The nanobody covers a patch of the target where neighboring strands meet several loops. Oily and aromatic side chains sit there beside polar, acidic and basic ones, so a binder has to suit greasy ground and charged ground at once. The target is a DUF4286 family protein from Legionella, and the chain shown may be one domain of it. Every structure and every binding effect described here is predicted by computer; none is measured.

Target: MINQDNIIYEVNVCTHADIADEYYSWLREHTQQMLSFSGFKEVSILKEIKSDVKNLHYFTVHYYVESLHALEQYLSQHAEYMRAQALEKFSGQFTVSRRVFAVVYENRQ

Starting nanobody: DVQLVESGGGLVQPGGSLRLSCAASESIFKYSMVAWYRQGPGEQRELVAVISASSKPDYADSVKGRFTISRDNAKNMVYLLMSNLRPEDTAVYYCNRILFGPWGQGTQVTVSS

Computed backbone of the complex, before any changes:
């Protein structure tokens, strides 16, 4: 049985260095807006410590979502509009890929 | 699933040139950063060159000044022009969209006298 609770919605982003600072500032605001959607509980913004090419910056955003249903509601109702914000501001200077995970084990100390 | 096909590799003498091609079956490159990578024997795959959707290029230090990446969005093509090739450029070369998972077969470049 697939666990439909405790979901991580992962958004991976690569930006050119020219826009990385502006993108991060925008991302801080964008992720706060995302937390307003039902079932979105926490967000972590991760930056890759090392890059193969020094002018590329890699970010990963993990949204902790309470259920797959909540994520599906966001994807169907809001995702296109929210994704358009980045495209309008940064078109051509970033690439995004997205994955969805169910948390099957977690041990925090 | 969109397939990416690399071509244009071969055997070349030091100091020579080759142009690699990366073809996609659909217009997937128009909105993505696309990169060429290479993997030598027993080595990890490394990023060599990247081109933004707005055609702004960038390069790894090891190839800067010798390699040129370009794109033709109308043809769904990305190219890597390699000049002044050295034996250490010998590798299998791959193209892919940045952050995209599946890899093609690659194209072998061998630089040897």

Residues are numbered sequentially along each chain, not by an antibody scheme. CDR1, CDR2 and CDR3 are the nanobody's three binding loops. Each mutant is built on the baseline, the best design so far. The starting design has no placement that the model trusts, so its contacts cannot be described.

The first mutant is P57→T/D58→A, two neighboring edits in CDR2. Together they are predicted to improve binding, and both carry forward into the baseline. The nanobody now has a usable modelled pose: the backbone of T57 hydrogen-bonds to the target's H16, and A58 packs against the target's L56. Removing a negative charge beside an oily leucine probably helps, though the pair doesn't show how much each edit contributes.

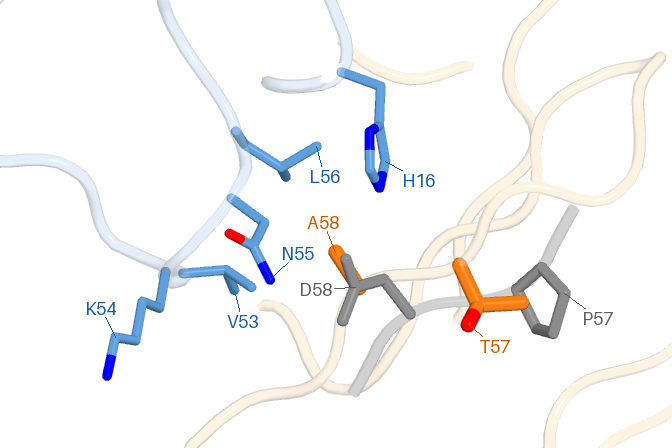
P57→T/D58→A with the old side chains in gray, the new ones in orange and the target's residues, including H16 and L56, in blue. These views use one predicted model apiece and draw its polar contacts as dashes; only those that persist from model to model count as bonds in the text.

Next comes S32→D/I98→A, one edit in CDR1 and one in CDR3. The pair is predicted to be strongly damaging, and the baseline stands. In the baseline, S32 lies lightly against the target's G92, F94 and T95, while I98 packs on C14 and T95. The mutant has no reliable pose, so its replacement contacts are unknown. Trimming I98 to alanine leaves less oily surface to bury, which may be part of the loss; the new charge at 32 cannot be judged separately.

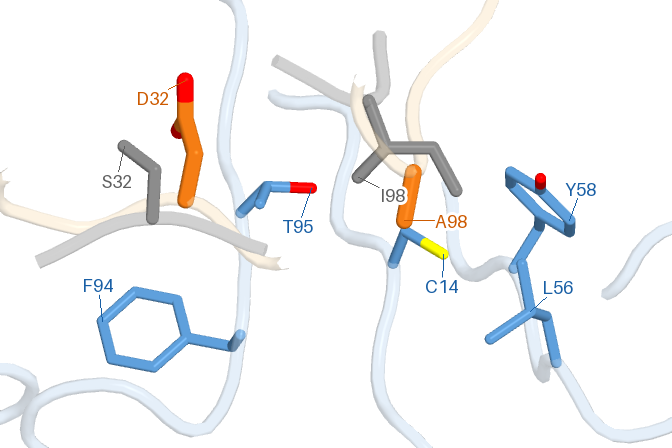
S32→D/I98→A, drawn with target residues C14, L56, Y58, F94 and T95.

L99→G is a single edit in CDR3. A large predicted loss follows, and L99 stays. That leucine packs across the target's N12, V13, C14, Y58 and V96, a broad and mostly oily stretch. Glycine has no side chain to cover it, which likely explains why the model can no longer place the nanobody with confidence.

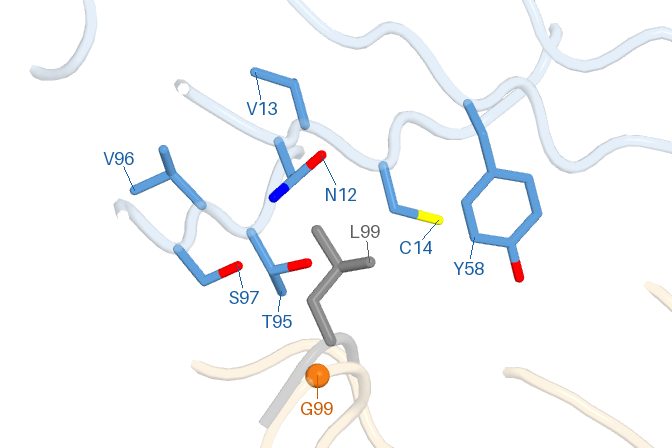
L99→G, drawn with target residues including C14, Y58, T95 and V96.

I98→S/F100→Q puts two polar residues into CDR3. Binding is predicted to be badly impaired, so neither edit is kept. Before the change, I98 packs on the target's C14 and T95, and F100 packs on T95 and S97. Afterward no dependable contacts remain. Swapping oily side chains for polar ones probably weakens the packing, but the double edit can't say which swap matters more.

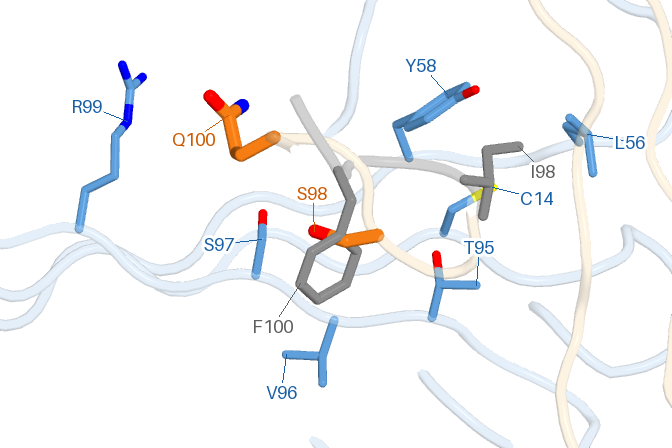
I98→S/F100→Q, drawn with target residues including C14, Y58, T95 and S97.

A58→N returns to CDR2, alone this time. It is predicted to be strongly damaging, and A58 remains in the baseline. The alanine sits against the target's L56; with asparagine there, the model loses its trusted pose. Asparagine is both larger and more polar than alanine, a poor match for a leucine neighbor, and either property could be to blame.

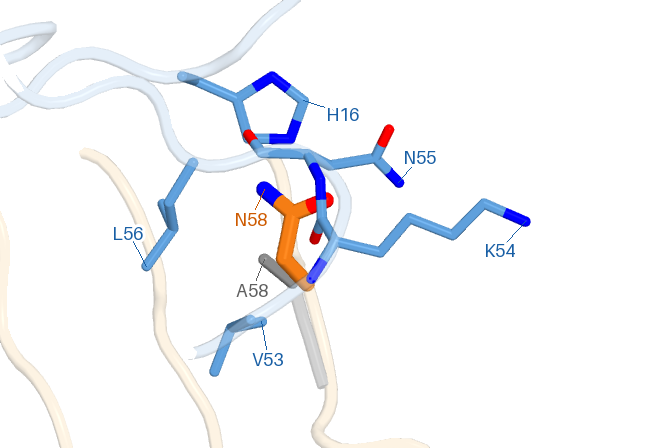
A58→N laid onto the earlier design's pose, drawn with target residues H16, V53, K54, N55 and L56.

V50→Y is another single edit in CDR2. The model predicts a large loss, and the baseline keeps its valine. V50 packs on the target's L56, the same leucine that A58 touches. Tyrosine is aromatic and could in principle cover more oily surface, yet no settled pose results. Its extra bulk may simply be too much for this spot.

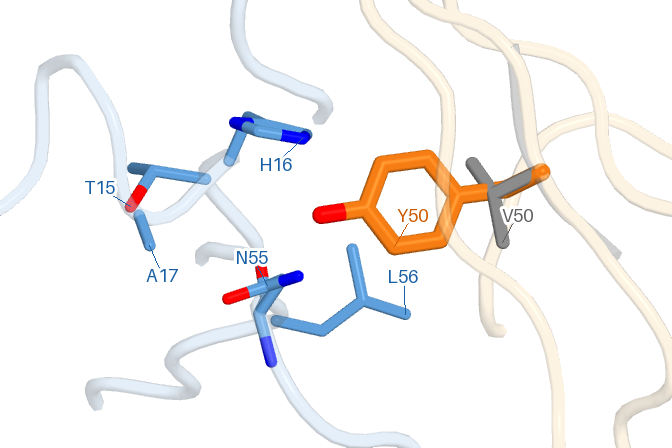
V50→Y laid onto the earlier design's pose, drawn with target residues T15, H16, A17, N55 and L56.

A58→V tests the CDR2 alanine with a side chain that is larger but still nonpolar. This edit too is predicted to impair binding severely, and A58 holds its place. Here the packing on the target's L56 gives way to no interpretable contact. Since valine is as oily as the site would seem to want, size looks like the more likely obstacle.

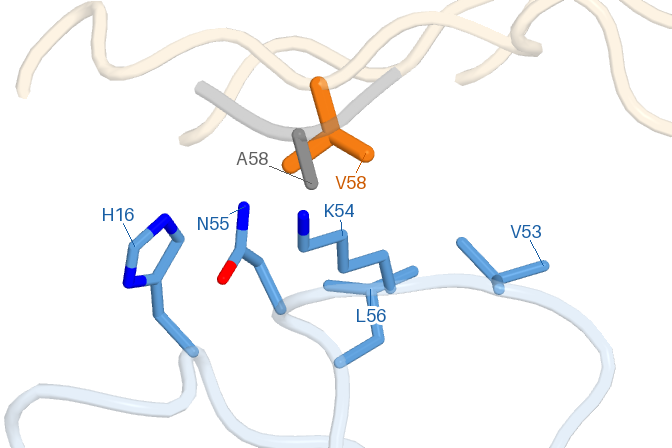
A58→V, drawn with target residues H16, V53, K54, N55 and L56.

T57→S/F100→Q pairs a small CDR2 change with a polar CDR3 residue. The result is a large predicted loss, and both edits are dropped. In the baseline, the backbone at T57 hydrogen-bonds to the target's H16, and F100 packs on T95 and S97. Neither contact can be read in the mutant. Serine has a backbone too, so the lost hydrogen bond is not explained by the contacts alone, and the two edits cannot be separated.

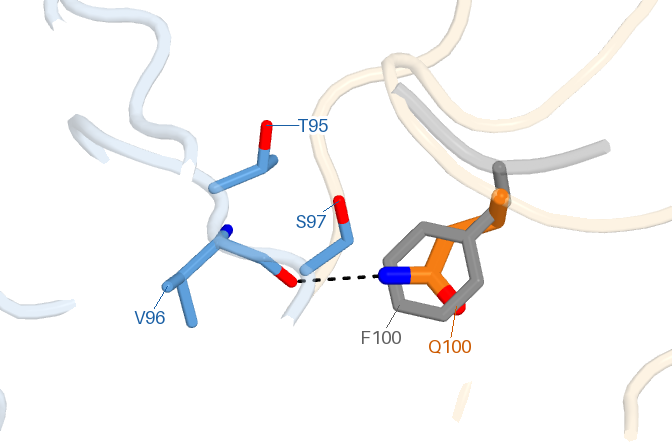
The F100→Q edit, drawn with target residues T95, V96 and S97.

T57→F/Y59→N changes two CDR2 positions on either side of A58. Predicted binding falls sharply, and the baseline does not move. T57 contributes its backbone hydrogen bond to the target's H16, while Y59 makes only light contact with V53 and K54. The mutant has no pose firm enough to interpret. Phenylalanine is much bulkier than threonine and may crowd the loop, though the change at 59 could share the blame.

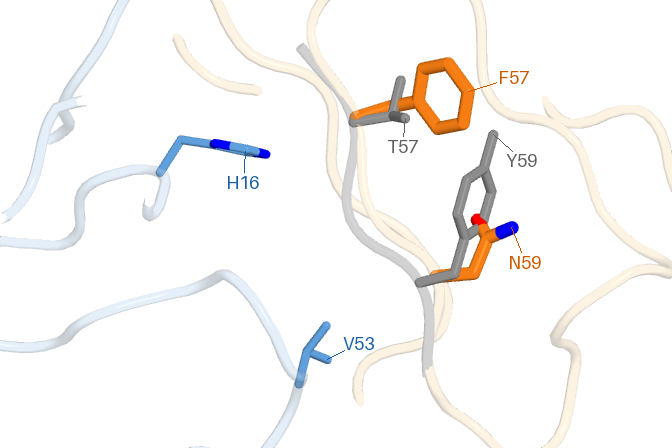
T57→F/Y59→N laid onto the earlier design's pose, drawn with target residues H16 and V53.

S54→K/F100→Q joins a new positive charge in CDR2 to a polar residue in CDR3. The pair is predicted to be advantageous, and both edits enter the baseline. S54 only grazes the target's Q93, whereas K54 packs on it; lysine's longer side chain probably accounts for that. In exchange, F100's packing on T95 and S97 disappears, Q100 finds no steady partner, and the salt bridge from the nanobody's K56 to the target's D18 is lost. The net prediction is still a gain. F100→Q is therefore acceptable in this pairing, although it also appears in two damaging ones.

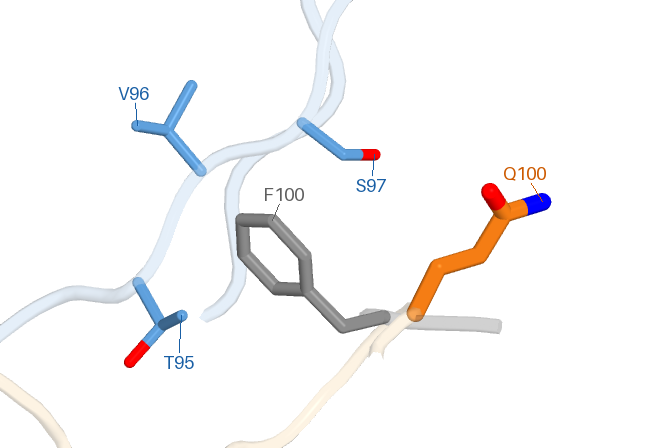
The F100→Q edit, drawn with target residues T95, V96 and S97.

S52→Y/I98→L changes one residue in CDR2 and one in CDR3. It is predicted to be strongly damaging, so the baseline stays as it is. S52 lightly touches the target's G92, and I98 packs on C14. Leucine is about as large and as oily as isoleucine, so size and polarity don't explain a problem at 98. The far bulkier tyrosine at 52 is a plausible cause, but not an isolated one.

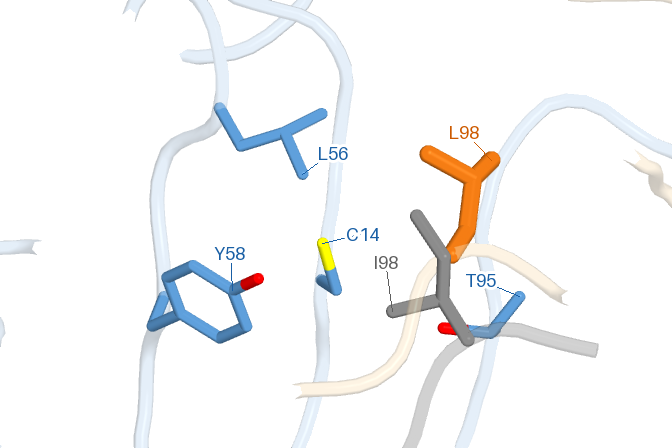
The I98→L edit, drawn with target residues C14, L56, Y58 and T95.

A58→G/L99→Q alters the CDR2 alanine and the CDR3 leucine together. Again the predicted loss is large, and neither edit is adopted. A58 packs on the target's N55 and L56, while L99 covers N12, V13, C14, Y58 and V96. No trusted pose survives the double change. Both replacements reduce oily contact surface, a likely cost here, but their shares remain unknown.

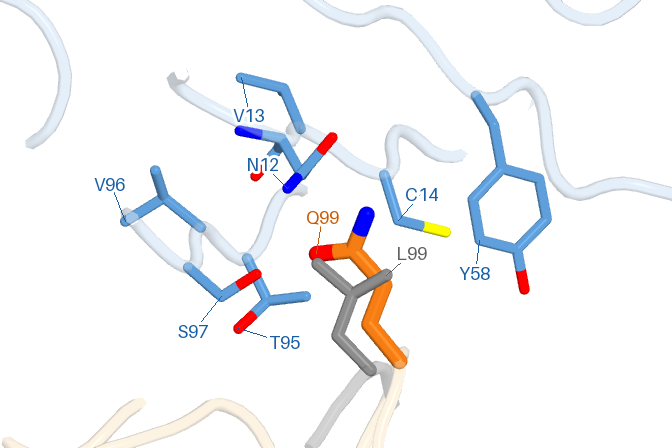
The L99→Q edit, drawn with target residues including C14, Y58, T95 and V96.

K54→Y/A58→M places two larger nonpolar or aromatic choices in CDR2. This mutant is predicted to bind far worse than the baseline, which keeps K54 and A58. The lysine packs on the target's Q93, and the alanine on N55 and L56; both contacts become unreadable. Methionine is much longer than alanine, so crowding at 58 is a reasonable suspicion, in line with A58→V. Whether tyrosine at 54 also hurts is left open.

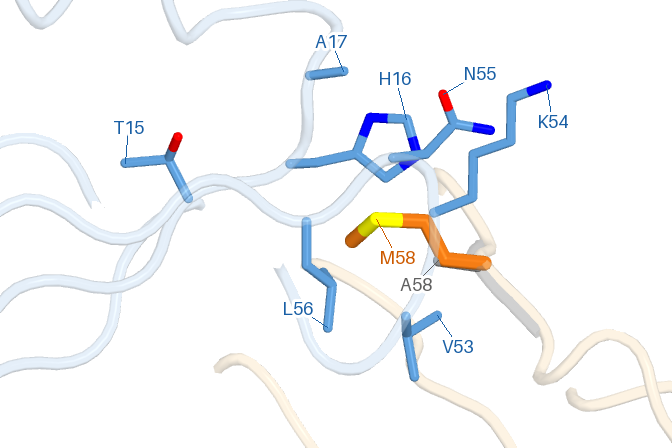
The A58→M edit laid onto the earlier design's pose, drawn with target residues including H16, K54, N55 and L56.

Y59→M/L99→I makes one edit in CDR2 and one in CDR3. It brings another large predicted loss, and both original residues stay. Y59 has slight contact with the target's V53 and K54; L99 has the broad packing over N12, V13, C14, Y58 and V96. Isoleucine is as oily as leucine, so oiliness can't account for the result. The contacts don't reveal whether its different shape, the loss of the tyrosine, or both are responsible.

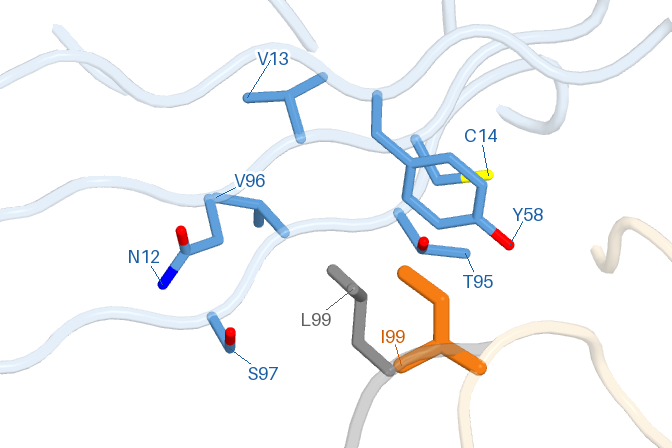
The L99→I edit, drawn with target residues including C14, Y58, T95 and V96.

V50→F/R97→L introduces an aromatic residue in CDR2 and removes a positive charge from CDR3. The pair is predicted to be highly damaging, and the baseline is unchanged. V50 packs on the target's L56, and R97 has a faint contact with T95. The mutant gives no reliable view of either position. Phenylalanine, like the tyrosine tried earlier at 50, is much larger than valine, so bulk is again the likelier problem there, with R97→L a possible contributor.

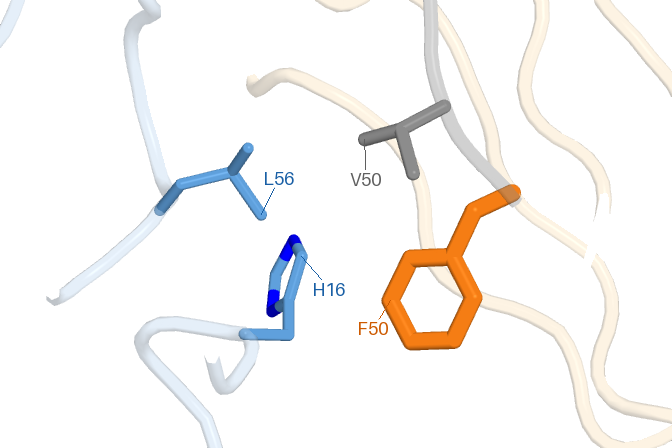
The V50→F edit, drawn with target residues H16 and L56.

Y31→H/S32→H sets two histidines side by side in CDR1. The pair is predicted to be tolerated, with binding about level with the baseline; without a gain, it is not carried forward. Y31 lightly touches the target's S91, G92 and F94, while H31 hydrogen-bonds to S91. H32 keeps a loose contact with G92 and T95 but no longer reaches F94, and the nanobody's L99 gains packing on T95. These modest gains and losses may roughly cancel.

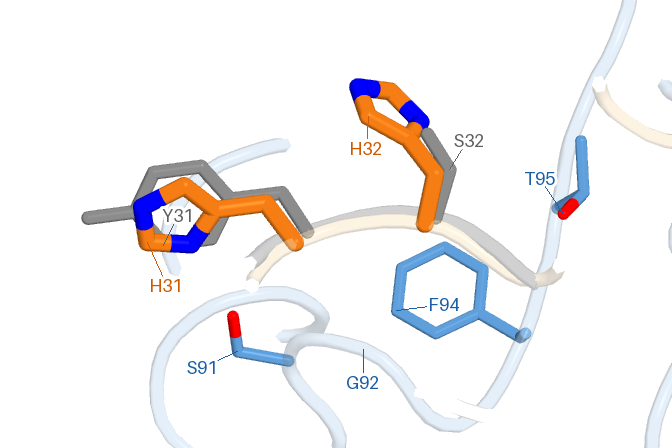
Y31→H/S32→H, drawn with target residues S91, G92, F94 and T95.

L99→R replaces the CDR3 leucine with a long, positively charged side chain. It is predicted to improve binding, and R99 joins the baseline. The leucine's packing on the target's N12, V13, C14 and V96 is given up, but R99 still packs on Y58 and forms a salt bridge with E48 and D52. Opposite charges probably repay the lost oily contact. Nearby, I98 gains packing on Y58 and Q100 on S97, while M33 in CDR1 no longer packs on H16.

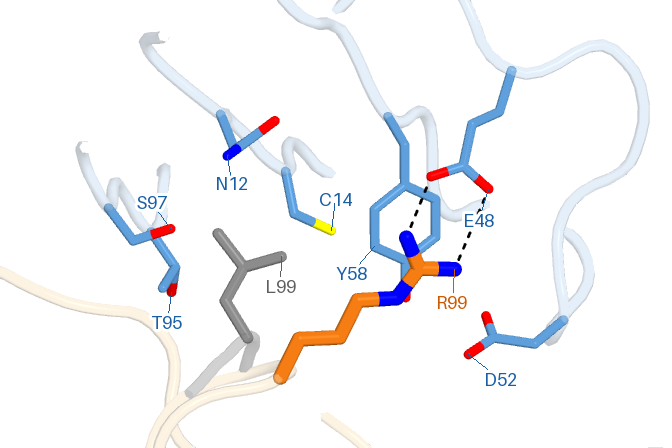
L99→R, drawn with target residues including E48, D52, Y58 and S97.

This last baseline is the best design overall, carrying S54→K, P57→T, D58→A, L99→R and F100→Q. Compared with the start, it shows a large predicted gain. Its modelled interface is only moderately certain, and whether it really binds is unknown.

Final nanobody: DVQLVESGGGLVQPGGSLRLSCAASESIFKYSMVAWYRQGPGEQRELVAVISAKSKTAYADSVKGRFTISRDNAKNMVYLLMSNLRPEDTAVYYCNRIRQGPWGQGTQVTVSS

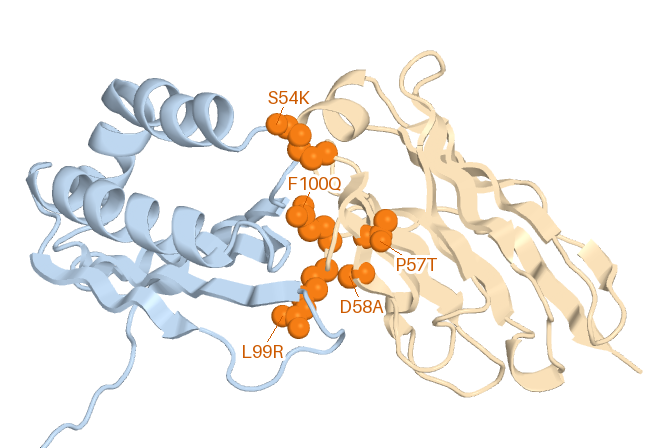
The whole final complex, with the target in pale blue, the binder in pale orange and the side chains that differ from the start as orange spheres.

What this target wants, as far as the predictions go, is a close fit around L56 and a charge match beside it. At nanobody position 58, they favor alanine: asparagine and valine each fail alone, while glycine and methionine fail only in pairs. Position 50 favors valine over large aromatics, with tyrosine the clean test and phenylalanine a paired one.

In CDR3, position 99 favors arginine, which can pair with the target's E48 and D52. Leucine is the next best choice there; glycine fails alone, and glutamine and isoleucine fail in company. At 98, isoleucine is the safest choice, packing on C14, Y58 and T95, but alanine, serine and leucine were all tried with partners. Q100 suits the final design, where its side chain hydrogen-bonds to the backbone of V96, yet its value seems to depend on what surrounds it.

In CDR2, lysine at 54 is favored for packing on Q93, and threonine at 57 for a loop whose backbone meets H16; both lessons rest on paired edits. CDR1 looks more forgiving at 31 and 32, where two histidines are tolerated. M33 packs on C14, T15, Q93 and F94 and is untested, so it is sensible to leave it alone. The main things to avoid are bulk at 50 and 58, polar asparagine at 58, and an empty space at 99.